# Editing a nanobody against PilL

A tyrosine on a β-strand, with an aspartate to one side and a glutamine to the other, marks this site on the type IV pilus assembly protein PilL of Desulfofervidus auxilii. All structures and outcomes described here came from computation, and none from experiment.

Target sequence: MRKRWLCLTFIGIMLFFLTHTGFTHGHYYFNGKVNAISKGYINVSGKDFYITQDCRVAIHKKVNGAFFENPASLRDIKIGDWVTVKVIGNLVTEILIERYKR

Starting nanobody: EVQLQASGGGFVQPGGSLRLSCAASGATSNPYMMGWFRQAPGKEREFVSAIFTRFGIKHYYADSVKGRFTISRDNSKNTVYLQMNSLRAEDTATYYCAWGGNTGGGYIRLYWGQGTQVTVSS

Folding the sequences together gives this model.
């Protein structure tokens, strides 16, 4: 999983070389562990991100073998959570809290 | 309401330099972010550089401009600058300044200025 995340993040950065294949509107996805969170700020695996006013938050859960995405808020994010963030220029427009067992 | 006036674009040969300026007026609070994005014809808007100020002052650059572009600001004038050196053809784009305002909840609301055209051509 982390290698795939590095590939996606790396492809995101590297596709900014060349990006014109993988990122709509210049966004990329970054997956990692929440080290810190406060209003307007989140640190994911050591990278600083700044949260926009309309940032969508959701929880990914697995129930009886099926995955569900439920609406959530920033208050549902806890230090140590595994998240996927949708990013442009260190701004975050979407946070998916990964609350499922693999 | 925040109004943003970007200037400093123009035509320049490869290897040349330009300095962009963006002046903000009508802001009621200090910004959390001041920065630059760009959009070339037929391409999506992309990040260039920004200053974030809420949790200490941090400067960020897209990889494609690191070492060539420098972002700076003058707080007394509410102005952000982009010094662009060693310009290349791929830097040709409309450059938009962005202002990240505080919406009262600690989140960033983006305001966009009019673009200024940068053309790098032989």

That tyrosine, PilL Tyr50, lay against the nanobody's Phe52 in CDR2 and Tyr60 in the framework, while CDR3 paired its backbone with PilL Ile51 and Gln53. Numbering runs sequentially along each chain, without an antibody scheme. Each variant was made from, and compared with, the best design so far, called the reference.

## I108F and L110Y

Both edits put aromatic rings into CDR3. Ile108 and Leu110 had rested on PilL Leu91, and Ile108 also made backbone hydrogen bonds to the target's Ile51 and Gln53. The result was a large predicted loss. No reliable pose emerged, so crowding around Leu91 is only a guess at the cause.

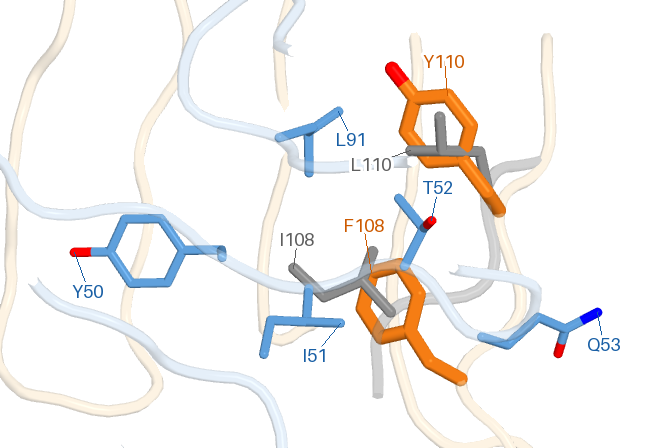
I108F and L110Y laid onto the earlier pose near PilL Ile51, Gln53 and Leu91, with old side chains gray, new ones orange and target residues blue. The close-ups each come from a single predicted structure, whose polar contacts are dashed; the text goes by what most predictions agree on, which may be fewer bonds.

## F52L and T103Q

The nanobody's Phe52 had touched PilL Tyr50, Asn90 and Leu91, while Thr103 in CDR3 met PilL Gln53. By the model, this variant was far less likely to bind. It could not be placed with confidence; perhaps leucine failed to fill the space of the flat ring.

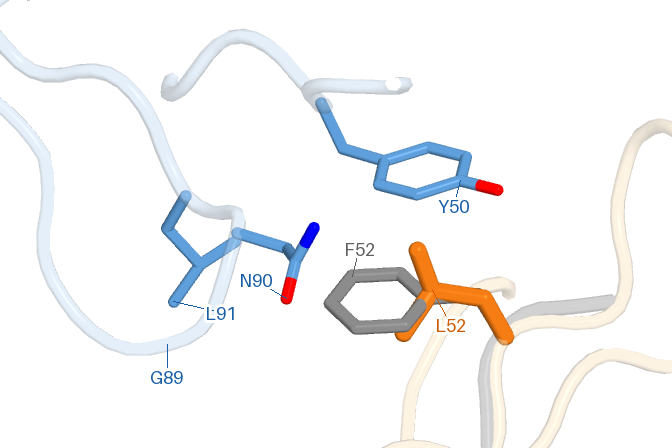
F52L laid onto the earlier pose, beside PilL Tyr50, Asn90 and Leu91.

## F55V and T103S

Two side chains shrank: Phe55 in CDR2, which lay on PilL Tyr41, and Thr103, next to PilL Gln53. The pair was predicted to be beneficial and became the reference. Valine and serine kept those partners, and the nanobody's Arg54 gained contact with PilL Tyr50. Less bulk may have let the loops settle, though neither edit can be credited separately.

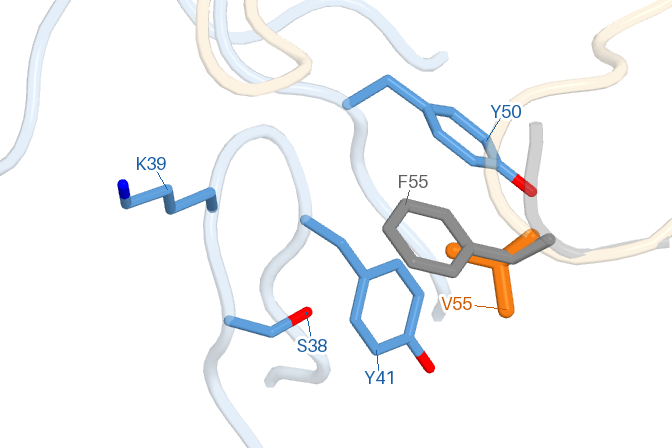
F55V with PilL Tyr41 and Tyr50.

## G105L and I108L

In CDR3, Gly105 had only grazed PilL Lys39 and Gly40, while Ile108 held the backbone pairing and touched PilL Leu91. Computed binding went down. Leu108 preserved the hydrogen bonds but lay against the target's Tyr50 instead, Leu105 added little, and the nanobody's Tyr107 lost PilL Lys39. Moving the side-chain branch at 108 may have worsened the fit.

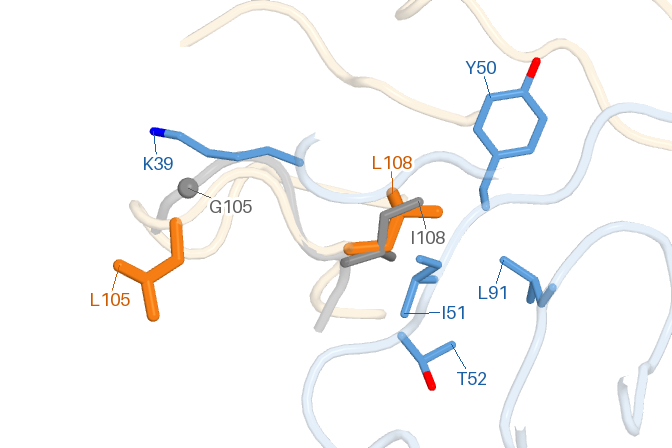
I108L and G105L near PilL Lys39, Tyr50 and Leu91.

## F52W and S103D

Tryptophan replaced the ring lying against PilL Tyr50, Asn90 and Leu91, and aspartate replaced the serine beside PilL Gln53. Together they were expected to reduce affinity sharply. The model found no dependable pose, leaving both an oversized ring and a poorly accommodated charge as possibilities.

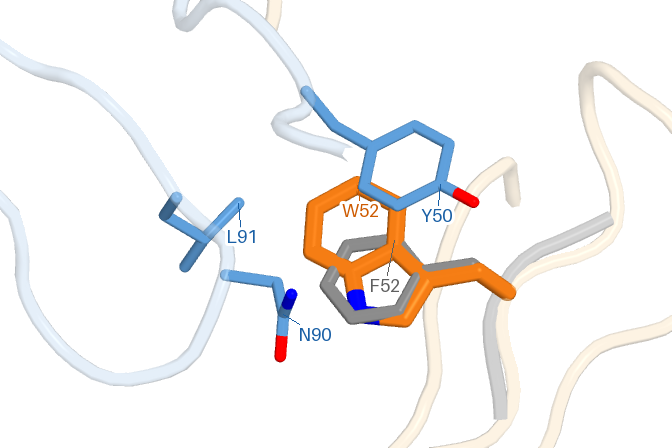
F52W laid onto the earlier pose, among PilL Tyr50, Asn90 and Leu91.

## G105W and G106Y

Adjacent CDR3 glycines, both brushing PilL Lys39 and Gly40, became aromatic. This was predicted to be deleterious. Trp105 reached the target's Ser38 and Lys39, and Tyr106 reached its Leu74 and hydrogen-bonded to its Arg75. However, the nanobody's Ser103 left PilL Gln53, and Tyr107 left PilL Lys39 and Gly40. The added contacts apparently did not repay the rearrangement.

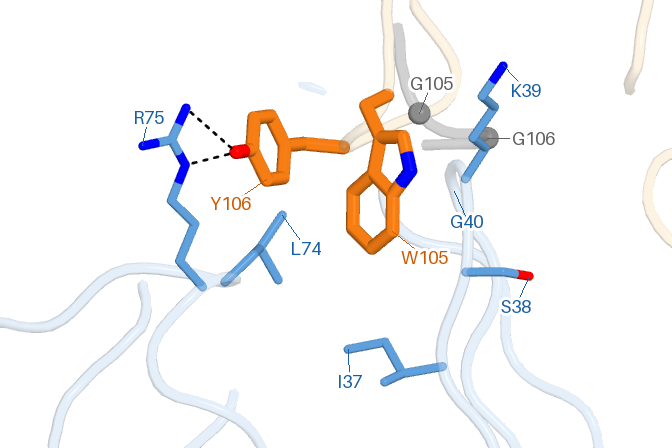
G105W and G106Y near PilL Lys39, Leu74 and Arg75, with the old binder laid onto the new pose.

## G105N and I108S

Polar residues replaced Gly105, at the edge of PilL Lys39 and Gly40, and the strand-pairing Ile108. Computed binding fell steeply. The pose shifted, Ser108 lost the backbone hydrogen bonds, Asn105 found no lasting partner, and the nanobody's Phe52 came off PilL Leu91. Since leucine had kept the pairing, a sizeable aliphatic side chain at 108 probably helps position the backbone.

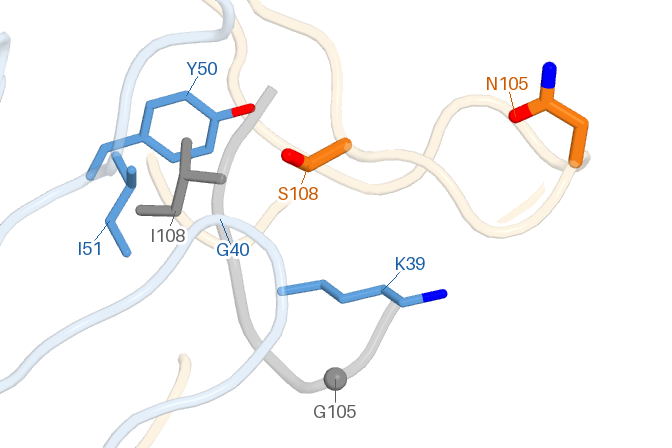
I108S and G105N near PilL Gly40, Tyr50 and Ile51, with the old binder laid onto the new pose.

## V55F and G106L

Val55, on PilL Tyr41, returned to phenylalanine, and Gly106, lightly touching PilL Lys39 and Gly40, became leucine. The model rated the variant less likely to bind. Phe55 still met the same tyrosine, and Leu106 gained a backbone hydrogen bond to PilL Gly40 and contact with its Leu74. The cost may have lain elsewhere, as the nanobody's Tyr60 left PilL Tyr50 and Ser103 left PilL Gln53.

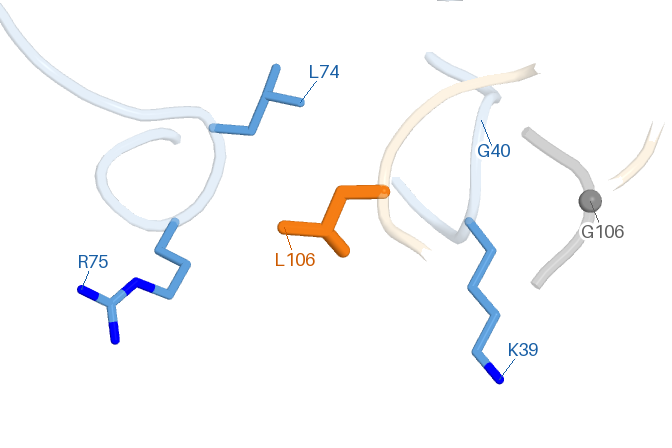
G106L beside PilL Gly40 and Leu74, with the old binder laid onto the new pose.

## R54G and G106L

The same leucine came with removal of the Arg54 side chain in CDR2, where the residue had hydrogen-bonded to the backbone of PilL Lys39 and leaned on its Tyr50. A predicted loss followed. Gly54 made no stable contact, and Leu106 behaved as before. The nanobody again lost its Tyr60 hydrogen bond and Ser103 contact, which suggests that the shared leucine disturbed them.

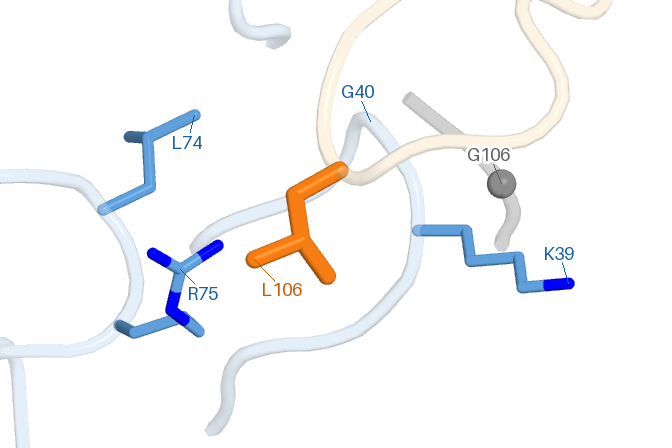
G106L near PilL Lys39, Gly40 and Leu74, with the old binder laid onto the new pose.

## Y107T and R109K

These edits flanked Ile108 in CDR3. Tyr107 had spread across PilL Lys39, Gly40, Ile51 and Leu74, whereas Arg109 scarcely reached PilL Gln53. Computed binding went up, and this became the reference. Thr107 sat against the target's Ile51 and Thr52, and Lys109 against its Gln53, although Ile108 lost PilL Leu91. Threonine favors extended backbones and may suit this strand pairing, but the lysine could matter as much.

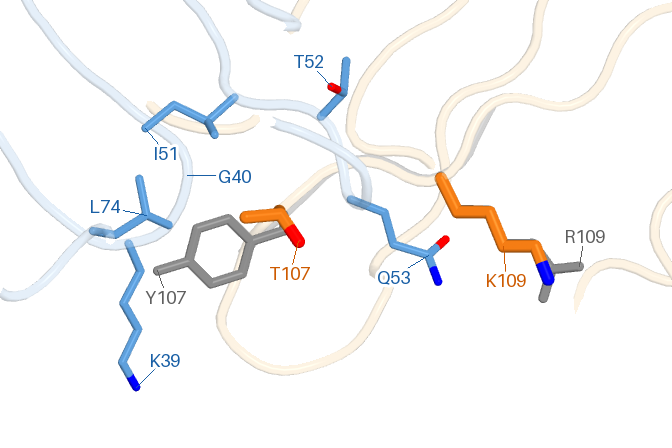
Y107T and R109K with PilL Ile51, Thr52, Gln53 and Leu74.

## F52L and G105W

Leucine replaced Phe52 against PilL Tyr50, Asn90 and Leu91, and tryptophan replaced Gly105 near PilL Lys39 and Gly40. The combination was predicted to be strongly deleterious and gave no trustworthy pose. Every replacement of Phe52 had ended this way, implicating that ring, although each came with a second edit.

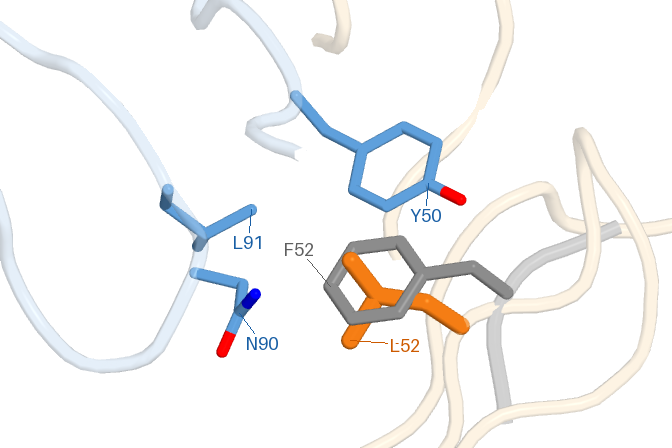
F52L with PilL Tyr50, Asn90 and Leu91.

## V55D and L110Y

The nanobody's Val55 had contacted PilL Tyr41, and its Leu110 had contacted PilL Leu91. Changing both brought a large predicted loss. With the pose uncertain, I can only infer that a charge suited the first nonpolar contact poorly, or that tyrosine crowded the second.

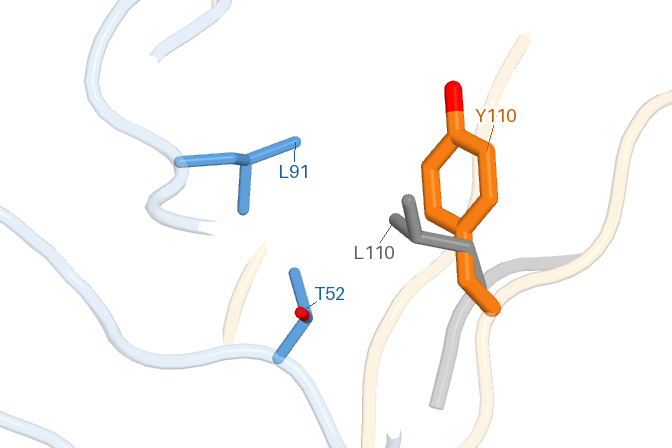
L110Y laid onto the earlier pose, near PilL Thr52 and Leu91.

## N102D and G105M

In CDR3, Asn102 had no regular partner on the target, and Gly105 skimmed PilL Lys39 and Gly40. The edits were expected to enhance affinity, and both were carried forward. Asp102 remained out of contact and Met105 only brushed PilL Lys39, so the contacts do not explain the gain.

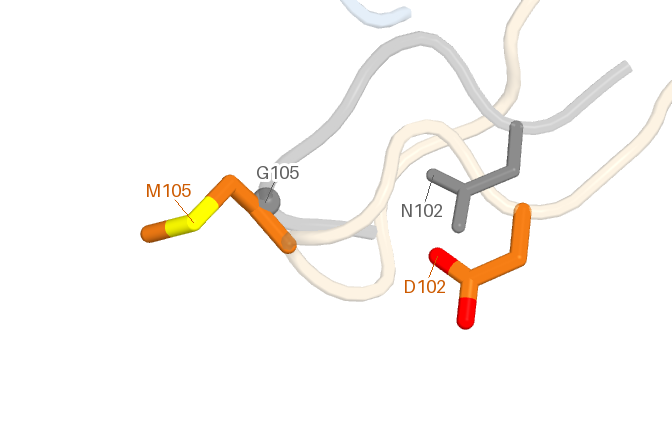
G105M and N102D, with no target residue close enough to draw.

## S103T and G106N

Ser103, against PilL Gln53, regained its methyl group, and Gly106, near PilL Lys39 and Gly40, acquired an amide side chain. By the model, binding became far less likely. Thr103 kept its partner, and Asn106 touched PilL Lys39 and bonded to the Gly40 backbone, but the nanobody's Arg54 lost PilL Tyr50. These modest changes hardly account for the drop; the loop may need glycine's conformational freedom at 106.

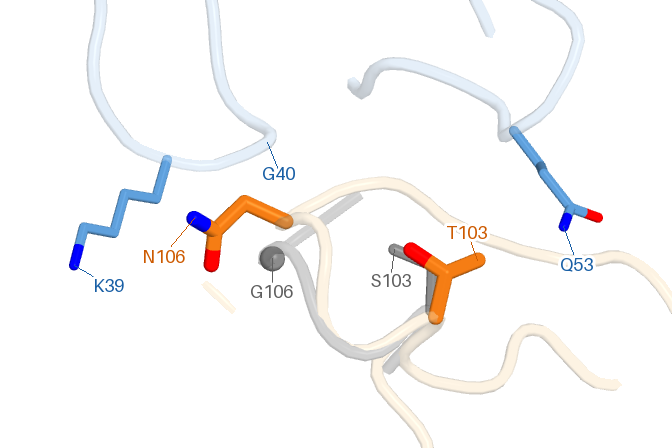
G106N and S103T with PilL Lys39, Gly40 and Gln53.

## M105G and G106Y

Bulk moved one place along CDR3, from Met105, which grazed PilL Lys39, to position 106, which grazed that lysine and PilL Gly40. Computed binding declined. Tyr106 lay against the lysine and the nanobody's Tyr60 gained a hydrogen bond to PilL Asp48, but Arg54 again left PilL Tyr50. Losing either the methionine or the glycine at 106 could be responsible.

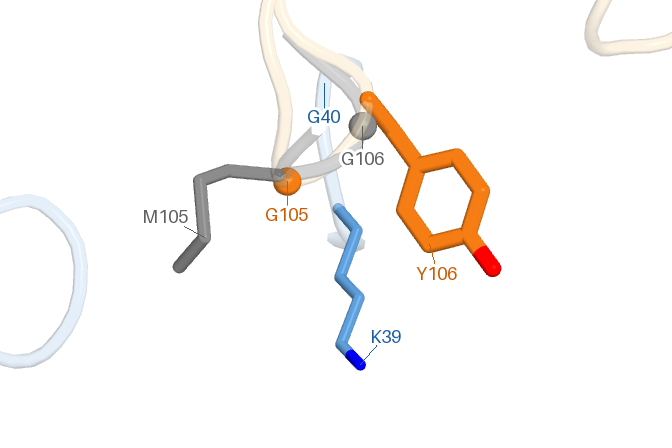
G106Y and M105G beside PilL Lys39 and Gly40.

## R54M and G101F

Arg54 in CDR2 had bonded to the backbone of PilL Lys39 and touched its Tyr50, while Gly101 in CDR3 had no consistent target contact. The variant gave a predicted gain and became the reference. Met54 gave up the hydrogen bond and lay across PilL Gly40 and Tyr50, where a flexible, uncharged chain plausibly fits well. Phe101 found no partner either, so any contribution from it was probably indirect.

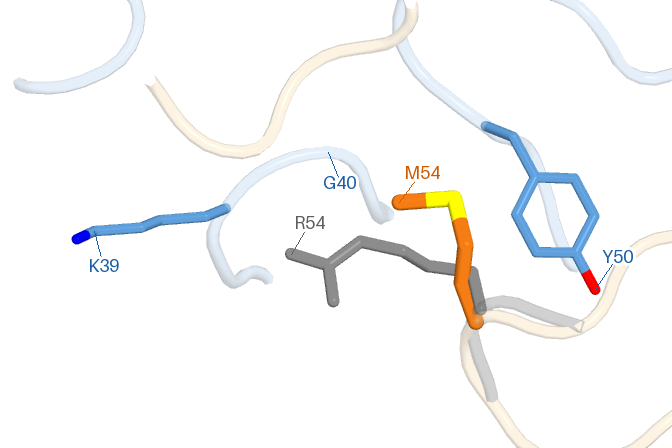
R54M with PilL Lys39, Gly40 and Tyr50.

## S103T and G106Y

In this reference, the nanobody's Gly106 made a backbone hydrogen bond to PilL Gly40, and Ser103 still met PilL Gln53. Replacing them was expected to reduce affinity greatly. Thr103 held its contact, but Tyr106 traded the bond for contact with PilL Lys39. Both variants restoring Thr103 fell further than the others altered at 106, hinting that threonine added a penalty of its own.

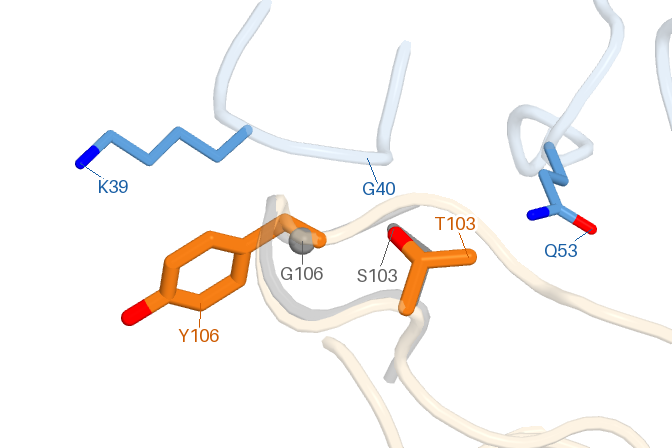
G106Y and S103T near PilL Lys39, Gly40 and Gln53.

## M54S and K109R

Met54, across PilL Gly40 and Tyr50, became serine, and Lys109, on PilL Gln53, reverted to arginine. This was predicted to be deleterious. Arg109 kept the glutamine contact, while Ser54 recovered the hydrogen bond to the PilL Lys39 backbone but lacked methionine's contacts. Covering the target's Tyr50 may be worth more than that bond.

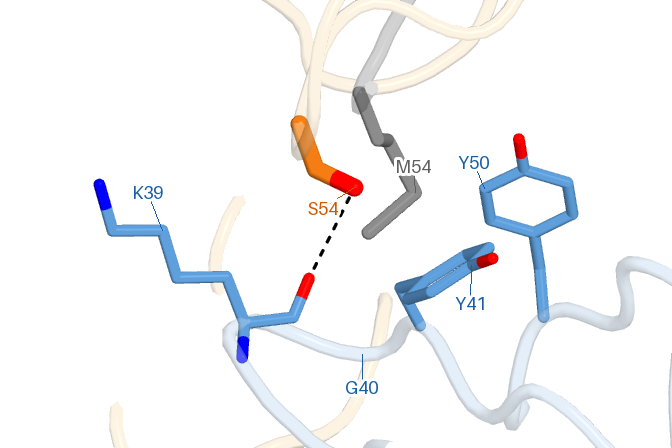
M54S with PilL Lys39, Gly40 and Tyr50.

## V55G and K58Y

In CDR2, Val55 had rested on PilL Tyr41 and Lys58 had formed a salt bridge with PilL Asp48. Computed binding dropped sharply. Gly55 merely skimmed PilL Tyr50, and Tyr58 had no persistent partner. Losing a nonpolar contact and a charge pair together probably explains the result.

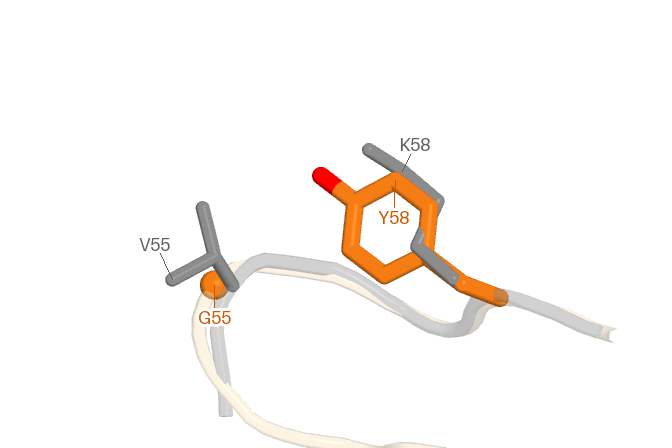
K58Y and V55G, with the old binder laid onto the new pose and no target residue close enough to draw.

## The final design

The best design was the variant that added R54M and G101F to the retained F55V, T103S, Y107T, R109K, N102D and G105M. By the model, it was far more likely to bind than the starting nanobody, and its interface was predicted with confidence.

Final sequence: EVQLQASGGGFVQPGGSLRLSCAASGATSNPYMMGWFRQAPGKEREFVSAIFTMVGIKHYYADSVKGRFTISRDNSKNTVYLQMNSLRAEDTATYYCAWGFDSGMGTIKLYWGQGTQVTVSS

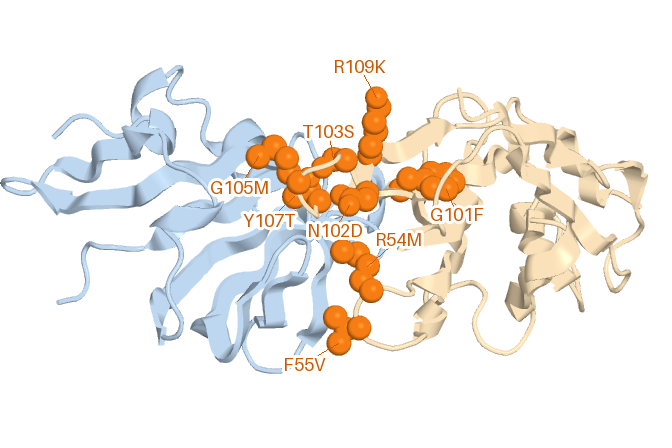
The final complex, with PilL pale blue, the nanobody pale orange and side chains that differ from the start as orange spheres.

## What PilL wants from a binder

The predictions favor surrounding PilL Tyr50 with the binder's Phe52, Met54 and hydrogen-bonding Tyr60. Nearby, they favor a compact nonpolar residue such as Val55 against PilL Tyr41, and a positive Lys58 opposite PilL Asp48. The framework's Phe37, Glu44 and Phe47 met the target's Ile88, His25 and Gly89, respectively, but were never varied.

In CDR3, the preferred arrangement pairs the backbone of Ile108 with PilL Ile51 and Gln53, with a β-branched Thr107 alongside. Small Ser103 and flexible Lys109 meet that glutamine, aliphatic Leu110 covers PilL Leu91, and Gly106 bonds to the backbone of PilL Gly40.

The predictions argue against resizing the binder's Phe52, adding a side chain at 106, placing aromatics at 108 or 110, making 108 small and polar, or stripping the contacts at 54, 55 and 58. Because edits always came in pairs, each of these preferences remains an inference. Extra contacts were a poor guide, since several variants reached more of PilL while their computed binding went down.